The binder covers a mixed patch on the PUA domain of glutamate 5-kinase from Halalkalibacterium halodurans, where the end of a helix, an exposed loop and the edges of several strands come together. The enzyme catalyses the first step of proline synthesis. Every structure and every binding outcome on this page was computed from models, and none was measured.

Target sequence: SGVVRIDQGAERAIMNEGKSLLPAGVTSVHGTFQAGDVVHIWNEQNKVIAKGQVTLSSEQLRKVQGRKSDEAKQLIPLV

The binder is a nanobody, numbered sequentially along the chain shown rather than by an antibody scheme.

Starting nanobody: QVQLVETGGGLVQPGGSLRLSCAASGFDIEFYGNGWARQVPGKGLEWVSYIIGEVNFWYQDSVKGRFTISRDNAKSTVYLQMNSLKPEDTAVYYCATREIIADDDDNSISWGQGTQVTVSS

Predicted starting complex, target first:
Amino acid sequence: SGVVRIDQGAERAIMNEGKSLLPAGVTSVHGTFQAGDVVHIWNEQNKVIAKGQVTLSSEQLRKVQGRKSDEAKQLIPLV
Amino acid sequence: QVQLVETGGGLVQPGGSLRLSCAASGFDIEFYGNGWARQVPGKGLEWVSYIIGEVNFWYQDSVKGRFTISRDNAKSTVYLQMNSLKPEDTAVYYCATREIIADDDDNSISWGQGTQVTVSS
């Protein structure tokens, strides 16, 4: 199974504001996964805070981690 | 299609209790943030509580110690146990859900229809 690590801002947004995790908040990607797979979300202290289904593969997410949505769309090959 | 149906609202005296239920369909609630918001008369919509993952719970200060959010993933149901109710808890309560992971900032909350809770003598 896969893991995505997130920055402190993304953690606060998820935990204190009920917002979704976006690629901009991802700091590292671990393991191999496909769109639709379930991954664990780790904070900067490597504590598991949640699970979620990804919409991007691990390969795609590595290309766009840390990027804003507009920039990320330019980096992911279109199907 | 995400669908949320609230039940359990009603009229209760101060100090009483109610348990709200939110039946979810069309998605696996485990991979979503799930919560309750309320519309207090004369005020805007405010979050009451939500749950993310298995151990991450949030409560607004005014309800801490009195309200408990929980969920049963097998039954696809989110609960709000409301104890020691006060007149200021009178509101329409809405169940809400949002994907934990999204690929775009255009992520919307899915809402139920709301259930009225009235705390009055």

On the target, the loop E17 to L22 offered backbone groups for hydrogen bonds, V38, I41 and V54 offered greasy surface, and K51 and K73 brought positive charge. In the starting model, the binder's CDR3 ran along the loop: the backbones of I100 and A102 paired with L21, I101 sat in the greasy area, and D104 formed a salt bridge with K73. CDR1 lay near V38 and Q53, and Y50 and N56 of CDR2 faced the helix end. The starting nanobody was the first current lead.

Step 1 was F31Y + R98K. In CDR1, F31 packed against the target's V38, G52 and Q53. In CDR3, the side chain of R98 bonded to the backbone of G18 and rested on K19. The pair was predicted to have about no effect on binding, so the lead stayed. Y31 kept its predecessor's contacts and added K51, while K98 only grazed G18, K19 and S20. Both changes were conservative, one keeping the ring and the other the positive charge, which probably explains the small effect.

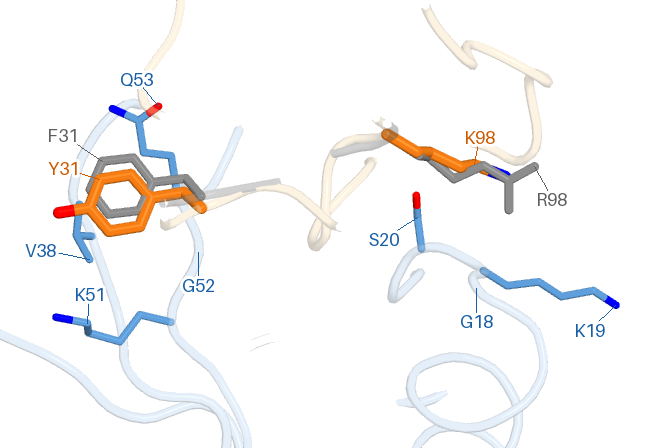
F31Y and R98K in CDR1 and CDR3, old side chains gray and new ones orange, near the target's blue G18, K19, V38, K51 and Q53. Here and below, any dashes link polar atoms that lie close in one sampled model; some don't hold up in repeat predictions, and the text doesn't count them.

Step 2 was F31Q + N56Y + I100V. F31 made the contacts just described, N56 packed on M15 and bonded to the backbone of I49, and I100 paired with L21 through its backbone while packing on A50. By prediction, the triple variant may well bind the target less tightly than the current lead, which was kept. The model gave no placement reliable enough to read new contacts from. Glutamine has no aromatic ring to lay against V38, a plausible part of the loss, but the three mutations could not be separated.

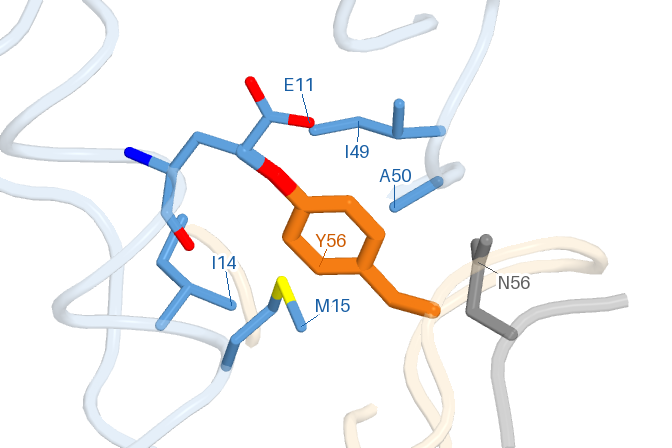
N56Y in CDR2, with the target's I14, M15, I49 and A50.

Step 3 was E99Q + I101D, both in CDR3. The backbone of E99 bonded to S20, and I101 was buried among L21, I41, G52, Q53 and V54. The variant's affinity was estimated to be far lower than that of the current lead, which did not change. The new contacts could not be read with any confidence. A charged aspartate in a greasy spot is a likely contributor, though E99Q may have added to the damage.

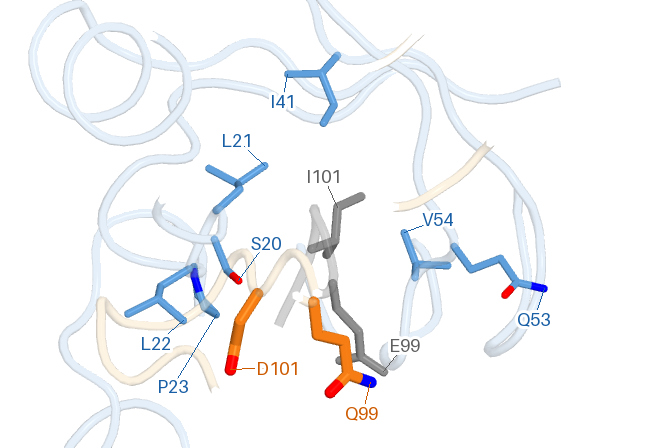
I101D and E99Q laid onto the earlier design's pose, with the target's S20, L21, I41, Q53 and V54.

Step 4 was Y50T + I100P. The side chain of Y50 bonded to the backbone of N16, E17 and G18 and packed on all three, and I100 held its backbone pairing with L21. The call was that predicted binding was far down, and the lead stood. Again the modelled pose was too uncertain to interpret. Threonine is much smaller than tyrosine, and proline lacks the backbone N–H that other residues have, so either change could have hurt.

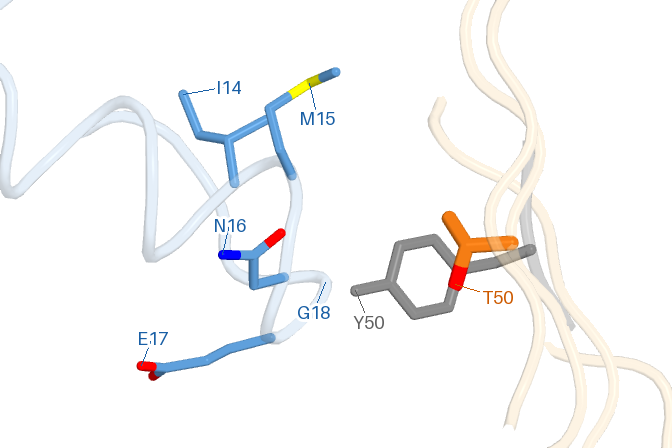
Y50T laid onto the earlier design's pose, with the target's M15, N16, E17 and G18.

Step 5 was I100L alone, at the CDR3 position that paired with L21 and packed on A50. With leucine in place, the binder appeared, in the predictions, to outbind the current lead, and I100L was carried forward. L100 kept the backbone pairing but no longer packed firmly on A50. Elsewhere I52 gained M15 and E30 lost K51. The gain belonged to this one mutation, but the contacts did not explain it.

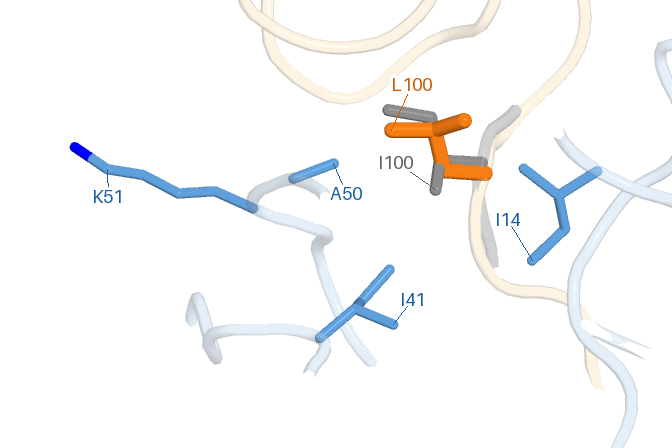
I100L in CDR3, with the target's I14, I41, A50 and K51.

Step 6 was E99T alone, at the residue whose backbone bonded to S20. It was predicted to weaken binding greatly, and the lead was kept. No dependable pose came out for T99. Threonine is smaller than glutamate and carries no negative charge, and either difference may have mattered, but the recorded contact was a backbone one and did not show why the side chain should count for so much.

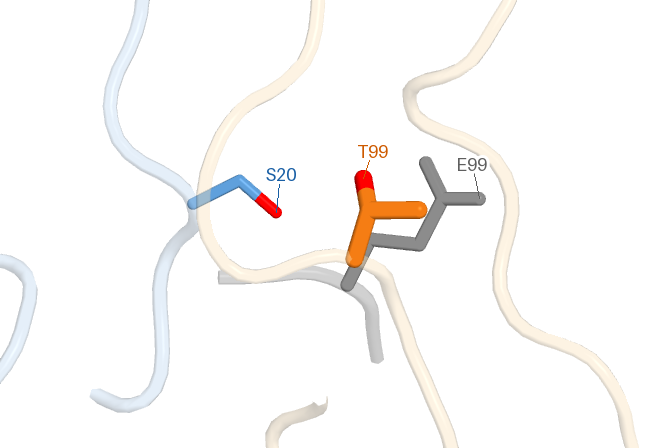
E99T in CDR3, with the target's S20.

Step 7 was W58R + D103L. In CDR2, W58 only skimmed M15 and N16. In CDR3, D103 packed on T55 and L56. Going by the prediction, the double variant may well bind the target more tightly than the current lead, and both mutations were carried forward. The side chain of R58 bonded to N16 and to the backbone of M15. L103 packed on L56 and K73, and its backbone bonded to S69. Y32 also gained a bond to Q53. Exchanging a charged aspartate for a greasy leucine probably suited the contact with L56, but the credit could not be divided.

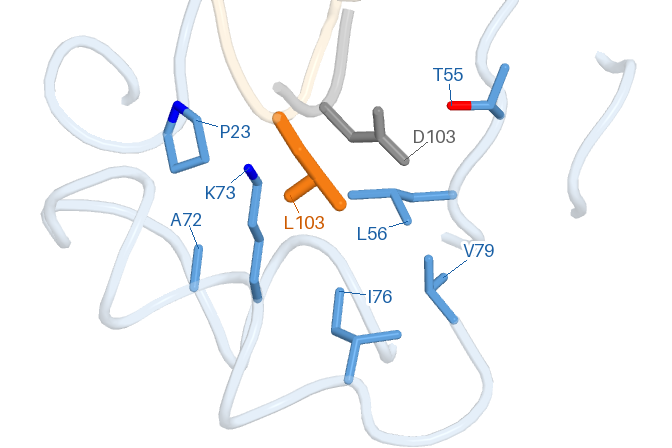
D103L in CDR3, with the target's T55, L56, A72 and K73.

Step 8 was G33R alone. G33, in CDR1, had no steady contact with the target. The variant's affinity was estimated to be far lower than that of the current lead, so glycine stayed. R33 did reach G18, bonding to its backbone and packing on it, but R98 lost its packing there, and Y32 and N56 lost their bonds to Q53 and to the backbone of M15. A likely reason is that two positive side chains, R33 and R98, were crowded around the same glycine.

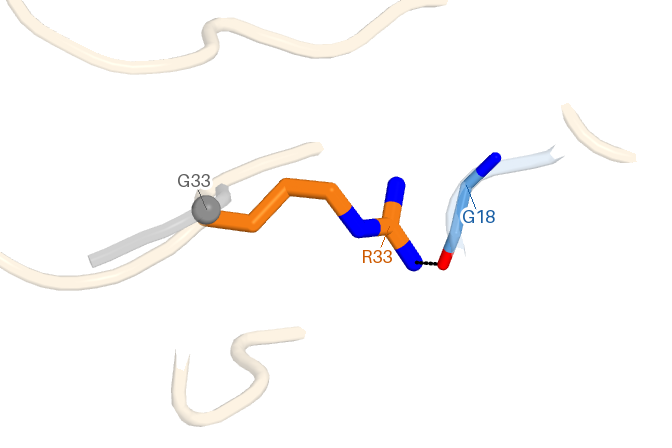
G33R in CDR1, with the target's G18.

Step 9 was F31Y + G33R + R98Q. In this lead F31 packed on V38, K51 and G52, G33 touched nothing steadily, and R98 bonded to the backbone of G18 and packed on G18, K19 and S20. The call was that predicted binding was up, and all three mutations were carried forward. Y31 kept the same contacts. R33 bonded to the backbone of I14 and K19 and packed on G18, while Q98 bonded to S20 and to the backbone of G18. Neutral glutamine probably relieved the charge crowding around R33, although F31Y changed at the same time.

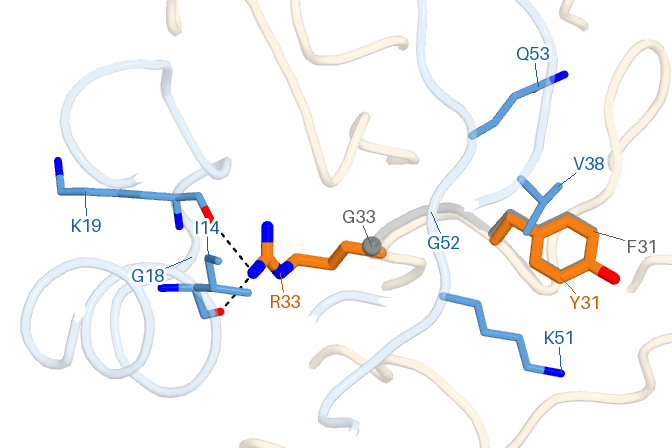
F31Y and G33R in CDR1, with the target's I14, G18, K19, V38, K51 and Q53.

Step 10 was Y31F + Y32E. Y31 packed on V38, K51 and G52, and its neighbor Y32 both bonded to and packed on Q53. With the pair in place, the binder appeared to underperform the current lead in the predictions, and the lead was retained. F31 kept V38 and K51, but E32 had no steady contact at all. Losing the aromatic ring that lay on Q53 is the likelier cause, though the two changes came together.

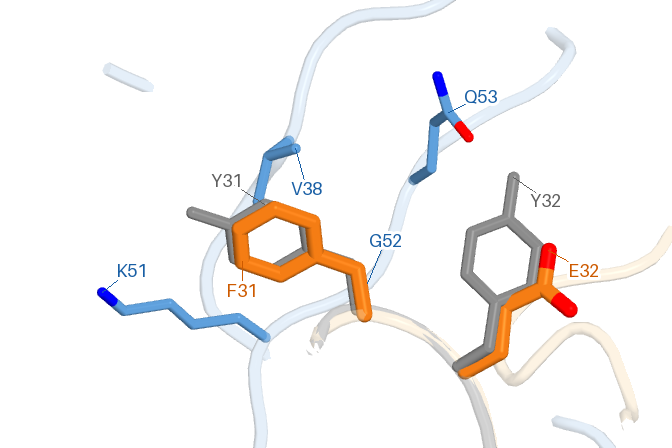
Y31F and Y32E in CDR1, with the target's V38, K51, G52 and Q53.

Step 11 was R58G + I101T. R58 by now only brushed M15 and N16, while I101 packed on L21, I41, G52 and V54. The pair was predicted to weaken binding greatly, and the lead held. G58 touched nothing. T101 kept L21 and V54 and bonded to the backbone of Q53 and T55, but lost I41 and G52. Y32 also lost its contacts with Q53. A smaller, more polar side chain probably fitted the greasy area poorly, with the part played by R58G unknown.

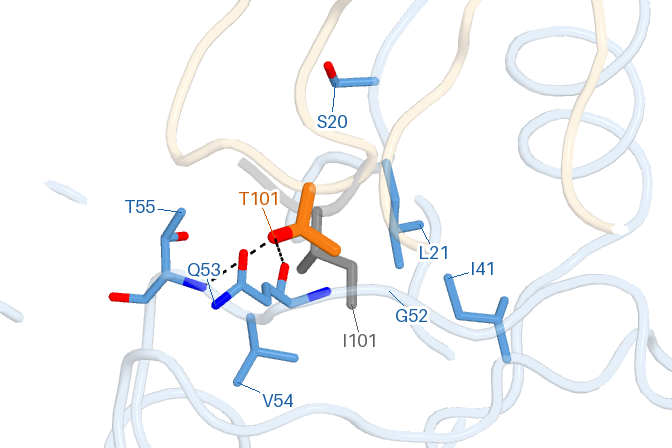
I101T in CDR3, with the target's L21, I41, G52, Q53, V54 and T55.

Step 12 was Y32N + A102F. Y32 held Q53 by a bond and by packing, and the backbone of A102 paired with L21. By prediction, this variant may well bind the target far less tightly than the current lead, which went on unchanged. The model could not place it reliably. Phenylalanine is far bulkier than alanine and may not have fitted so close to the loop, while asparagine gave up the ring at 32. The two effects could not be told apart.

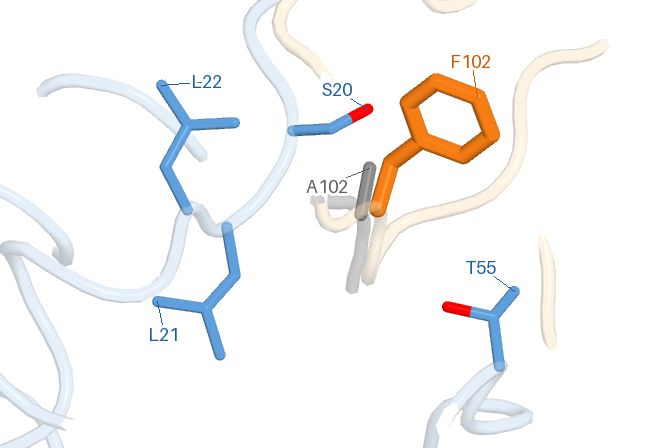
A102F in CDR3, with the target's S20, L21, L22 and T55.

Step 13 was Y31L + E99N. Y31 packed on V38, K51 and G52, and the backbone of E99 bonded to S20. The variant's affinity was estimated to be far lower than that of the current lead, and neither mutation was kept. L31 held V38 and K51 but not G52, and N99 kept the backbone bond. Y32 lost Q53, and Q98 lost its bond to the backbone of G18. Leucine is greasy but not aromatic, which may explain part of the loss. The surviving bond at 99 did not account for the rest.

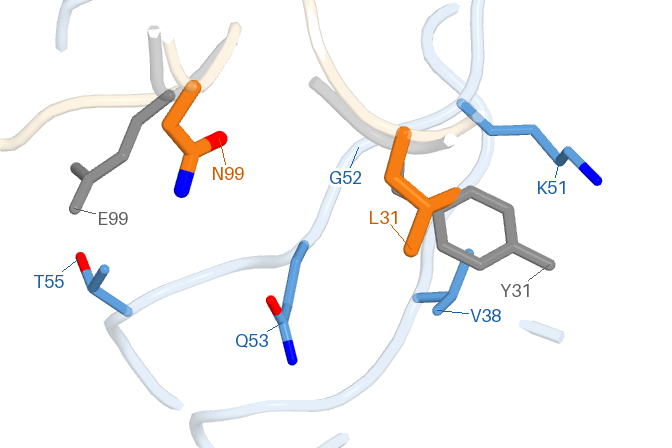
Y31L and E99N, with the target's V38, K51, G52, Q53 and T55.

Step 14 was R33N + R58Y. R33 bonded to the backbone of I14 and K19 and packed on G18, whereas R58 made only passing contact with M15 and N16. The call was that predicted binding was far down, and the lead remained. N33 scarcely reached K19, and Y58 did no more than R58 had. Y31 picked up Q53 as Y32 let go of it. Asparagine is shorter than arginine and uncharged, so the lost contacts at 33 are a reasonable suspect.

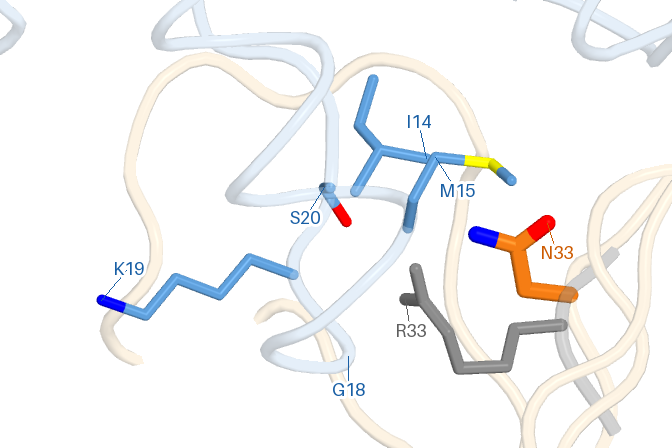
R33N in CDR1, with the target's I14, M15, G18, K19 and S20.

Step 15 was Y31F + L100I + D105N. Y31 packed as before, L100 paired with L21 through its backbone, and D105 lightly touched S20 and L22. With all three in place, the binder appeared to underperform the current lead in the predictions, so none was kept. F31 and I100 preserved the listed contacts, and N105 even gained a bond to the backbone of S20 and packing on L22. The contacts therefore did not explain the loss.

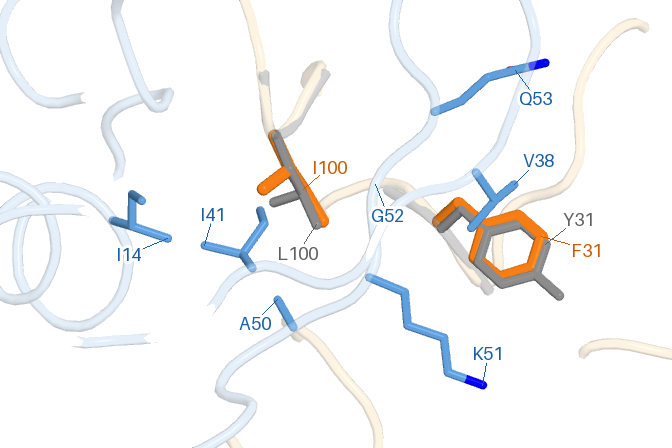
L100I and Y31F, with the target's V38, I41, A50, K51, G52 and Q53.

Step 16 was Y31F + Y50S + I101V. Y31 and I101 made their usual contacts, and Y50 bonded to the backbone of M15 and G18 and packed on G18. The trio was predicted to have about no effect on binding, and the lead was left as it was. F31 matched Y31, V101 kept L21, I41 and V54 but not G52, and S50 touched nothing. I52 also let go of I14. Valine is nearly as greasy as isoleucine, which probably helped. Why losing the contacts of Y50 cost so little was unclear.

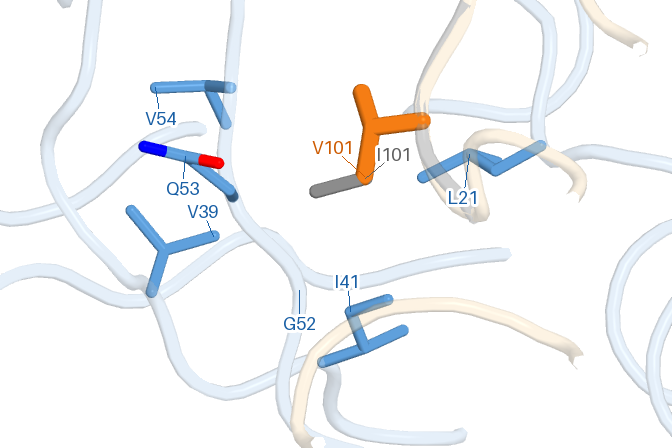
I101V in CDR3, with the target's L21, V39, I41, G52 and V54.

Step 17 was I101L + D104R. I101 filled the greasy area, and D104 packed on K73 and formed a salt bridge with it. By prediction, the double variant may well bind the target far less tightly than the current lead, which was kept. L101 held every contact of I101 and added Q53. R104 lost K73 and merely grazed L21, L22, P23 and T55, and the backbone of A102 shifted its bond from L21 to T55. Arginine, positive like K73, could not replace the salt bridge, which is the likelier cause.

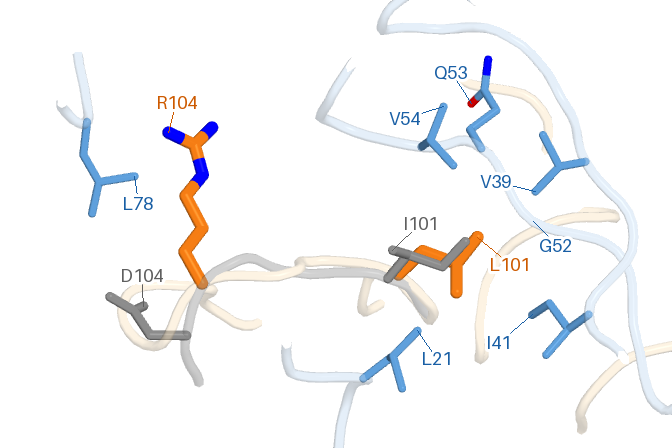
I101L and D104R in CDR3, with the target's L21, I41, G52, Q53 and V54.

Step 18 was L100T + D105S. L100 paired with L21 through its backbone, and D105 stayed in light contact with S20 and L22. The variant's affinity was estimated to be far lower than that of the current lead, and the lead did not move. No trustworthy pose was available. Threonine is smaller and more polar than leucine, which may have suited position 100 badly, but D105S could have contributed.

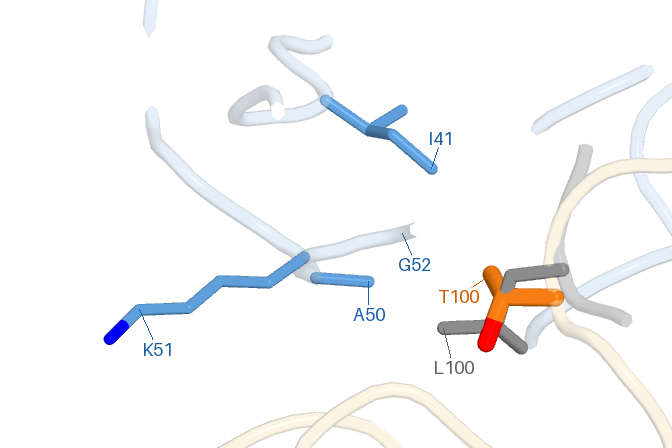
L100T in CDR3, with the target's I41, A50, K51 and G52.

Step 19 was R58W + L103I. R58 still only brushed M15 and N16, and L103 packed on K73 with its backbone bonded to S69. The call was that predicted binding was up, and both mutations were carried forward. W58, the residue the starting nanobody had here, now packed on N16. I103 kept the S69 bond and packed on A72 as well as K73, and Y50 gained a bond to the backbone of E17. The broad aromatic ring probably gave N16 more to rest against, but the two gains could not be separated.

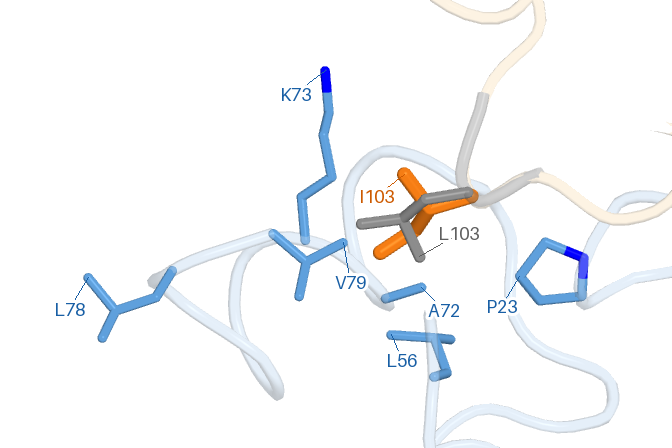
L103I in CDR3, with the target's L56, A72, K73 and V79.

That lead was the best design overall, with a predicted affinity far higher than that of the starting nanobody. It differed from the start by F31Y, G33R, R98Q, I100L and D103I.

Best design: QVQLVETGGGLVQPGGSLRLSCAASGFDIEYYRNGWARQVPGKGLEWVSYIIGEVNFWYQDSVKGRFTISRDNAKSTVYLQMNSLKPEDTAVYYCATQELIAIDDDNSISWGQGTQVTVSS

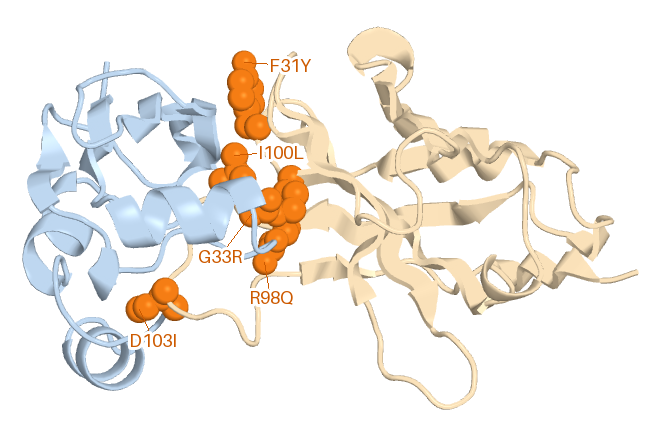
The whole complex, target pale blue and binder pale orange, with the side chains that differ from the start as orange spheres.

What this target wants, as far as the predictions go, is a CDR3 that lies along the S20 to L22 loop and fills the greasy area beside it. They favor leucine at 100, the one gain traced to a single mutation; isoleucine, valine, threonine and proline all sat in poorer variants, though never alone. At 101 they favor a greasy branched side chain. Isoleucine served well and valine was tolerated, while aspartate and threonine appeared only in much weaker variants. Leucine did too, but alongside the loss of D104.

Glutamate is best left at 99: threonine alone was costly, and glutamine and asparagine did badly in company. Small alanine at 102 and negative aspartate at 104, facing K73, also look worth keeping, though each was tested only in a pair. At 103 the predictions favor a greasy residue over aspartate, with isoleucine in the best design.

In CDR1, an aromatic residue suits 31, where tyrosine and phenylalanine looked nearly interchangeable, and tyrosine suits 32, next to Q53. Arginine at 33 comes with a condition: it did badly beside R98 and well once Q98 and Y31 were present, so piling up positive charge around G18 and K19 is best avoided. In CDR2, tryptophan at 58 belongs to the best design, but arginine also featured in a gain, so that preference is soft. Y50 makes many contacts, yet a variant without it held level, so it may be less essential than it looks.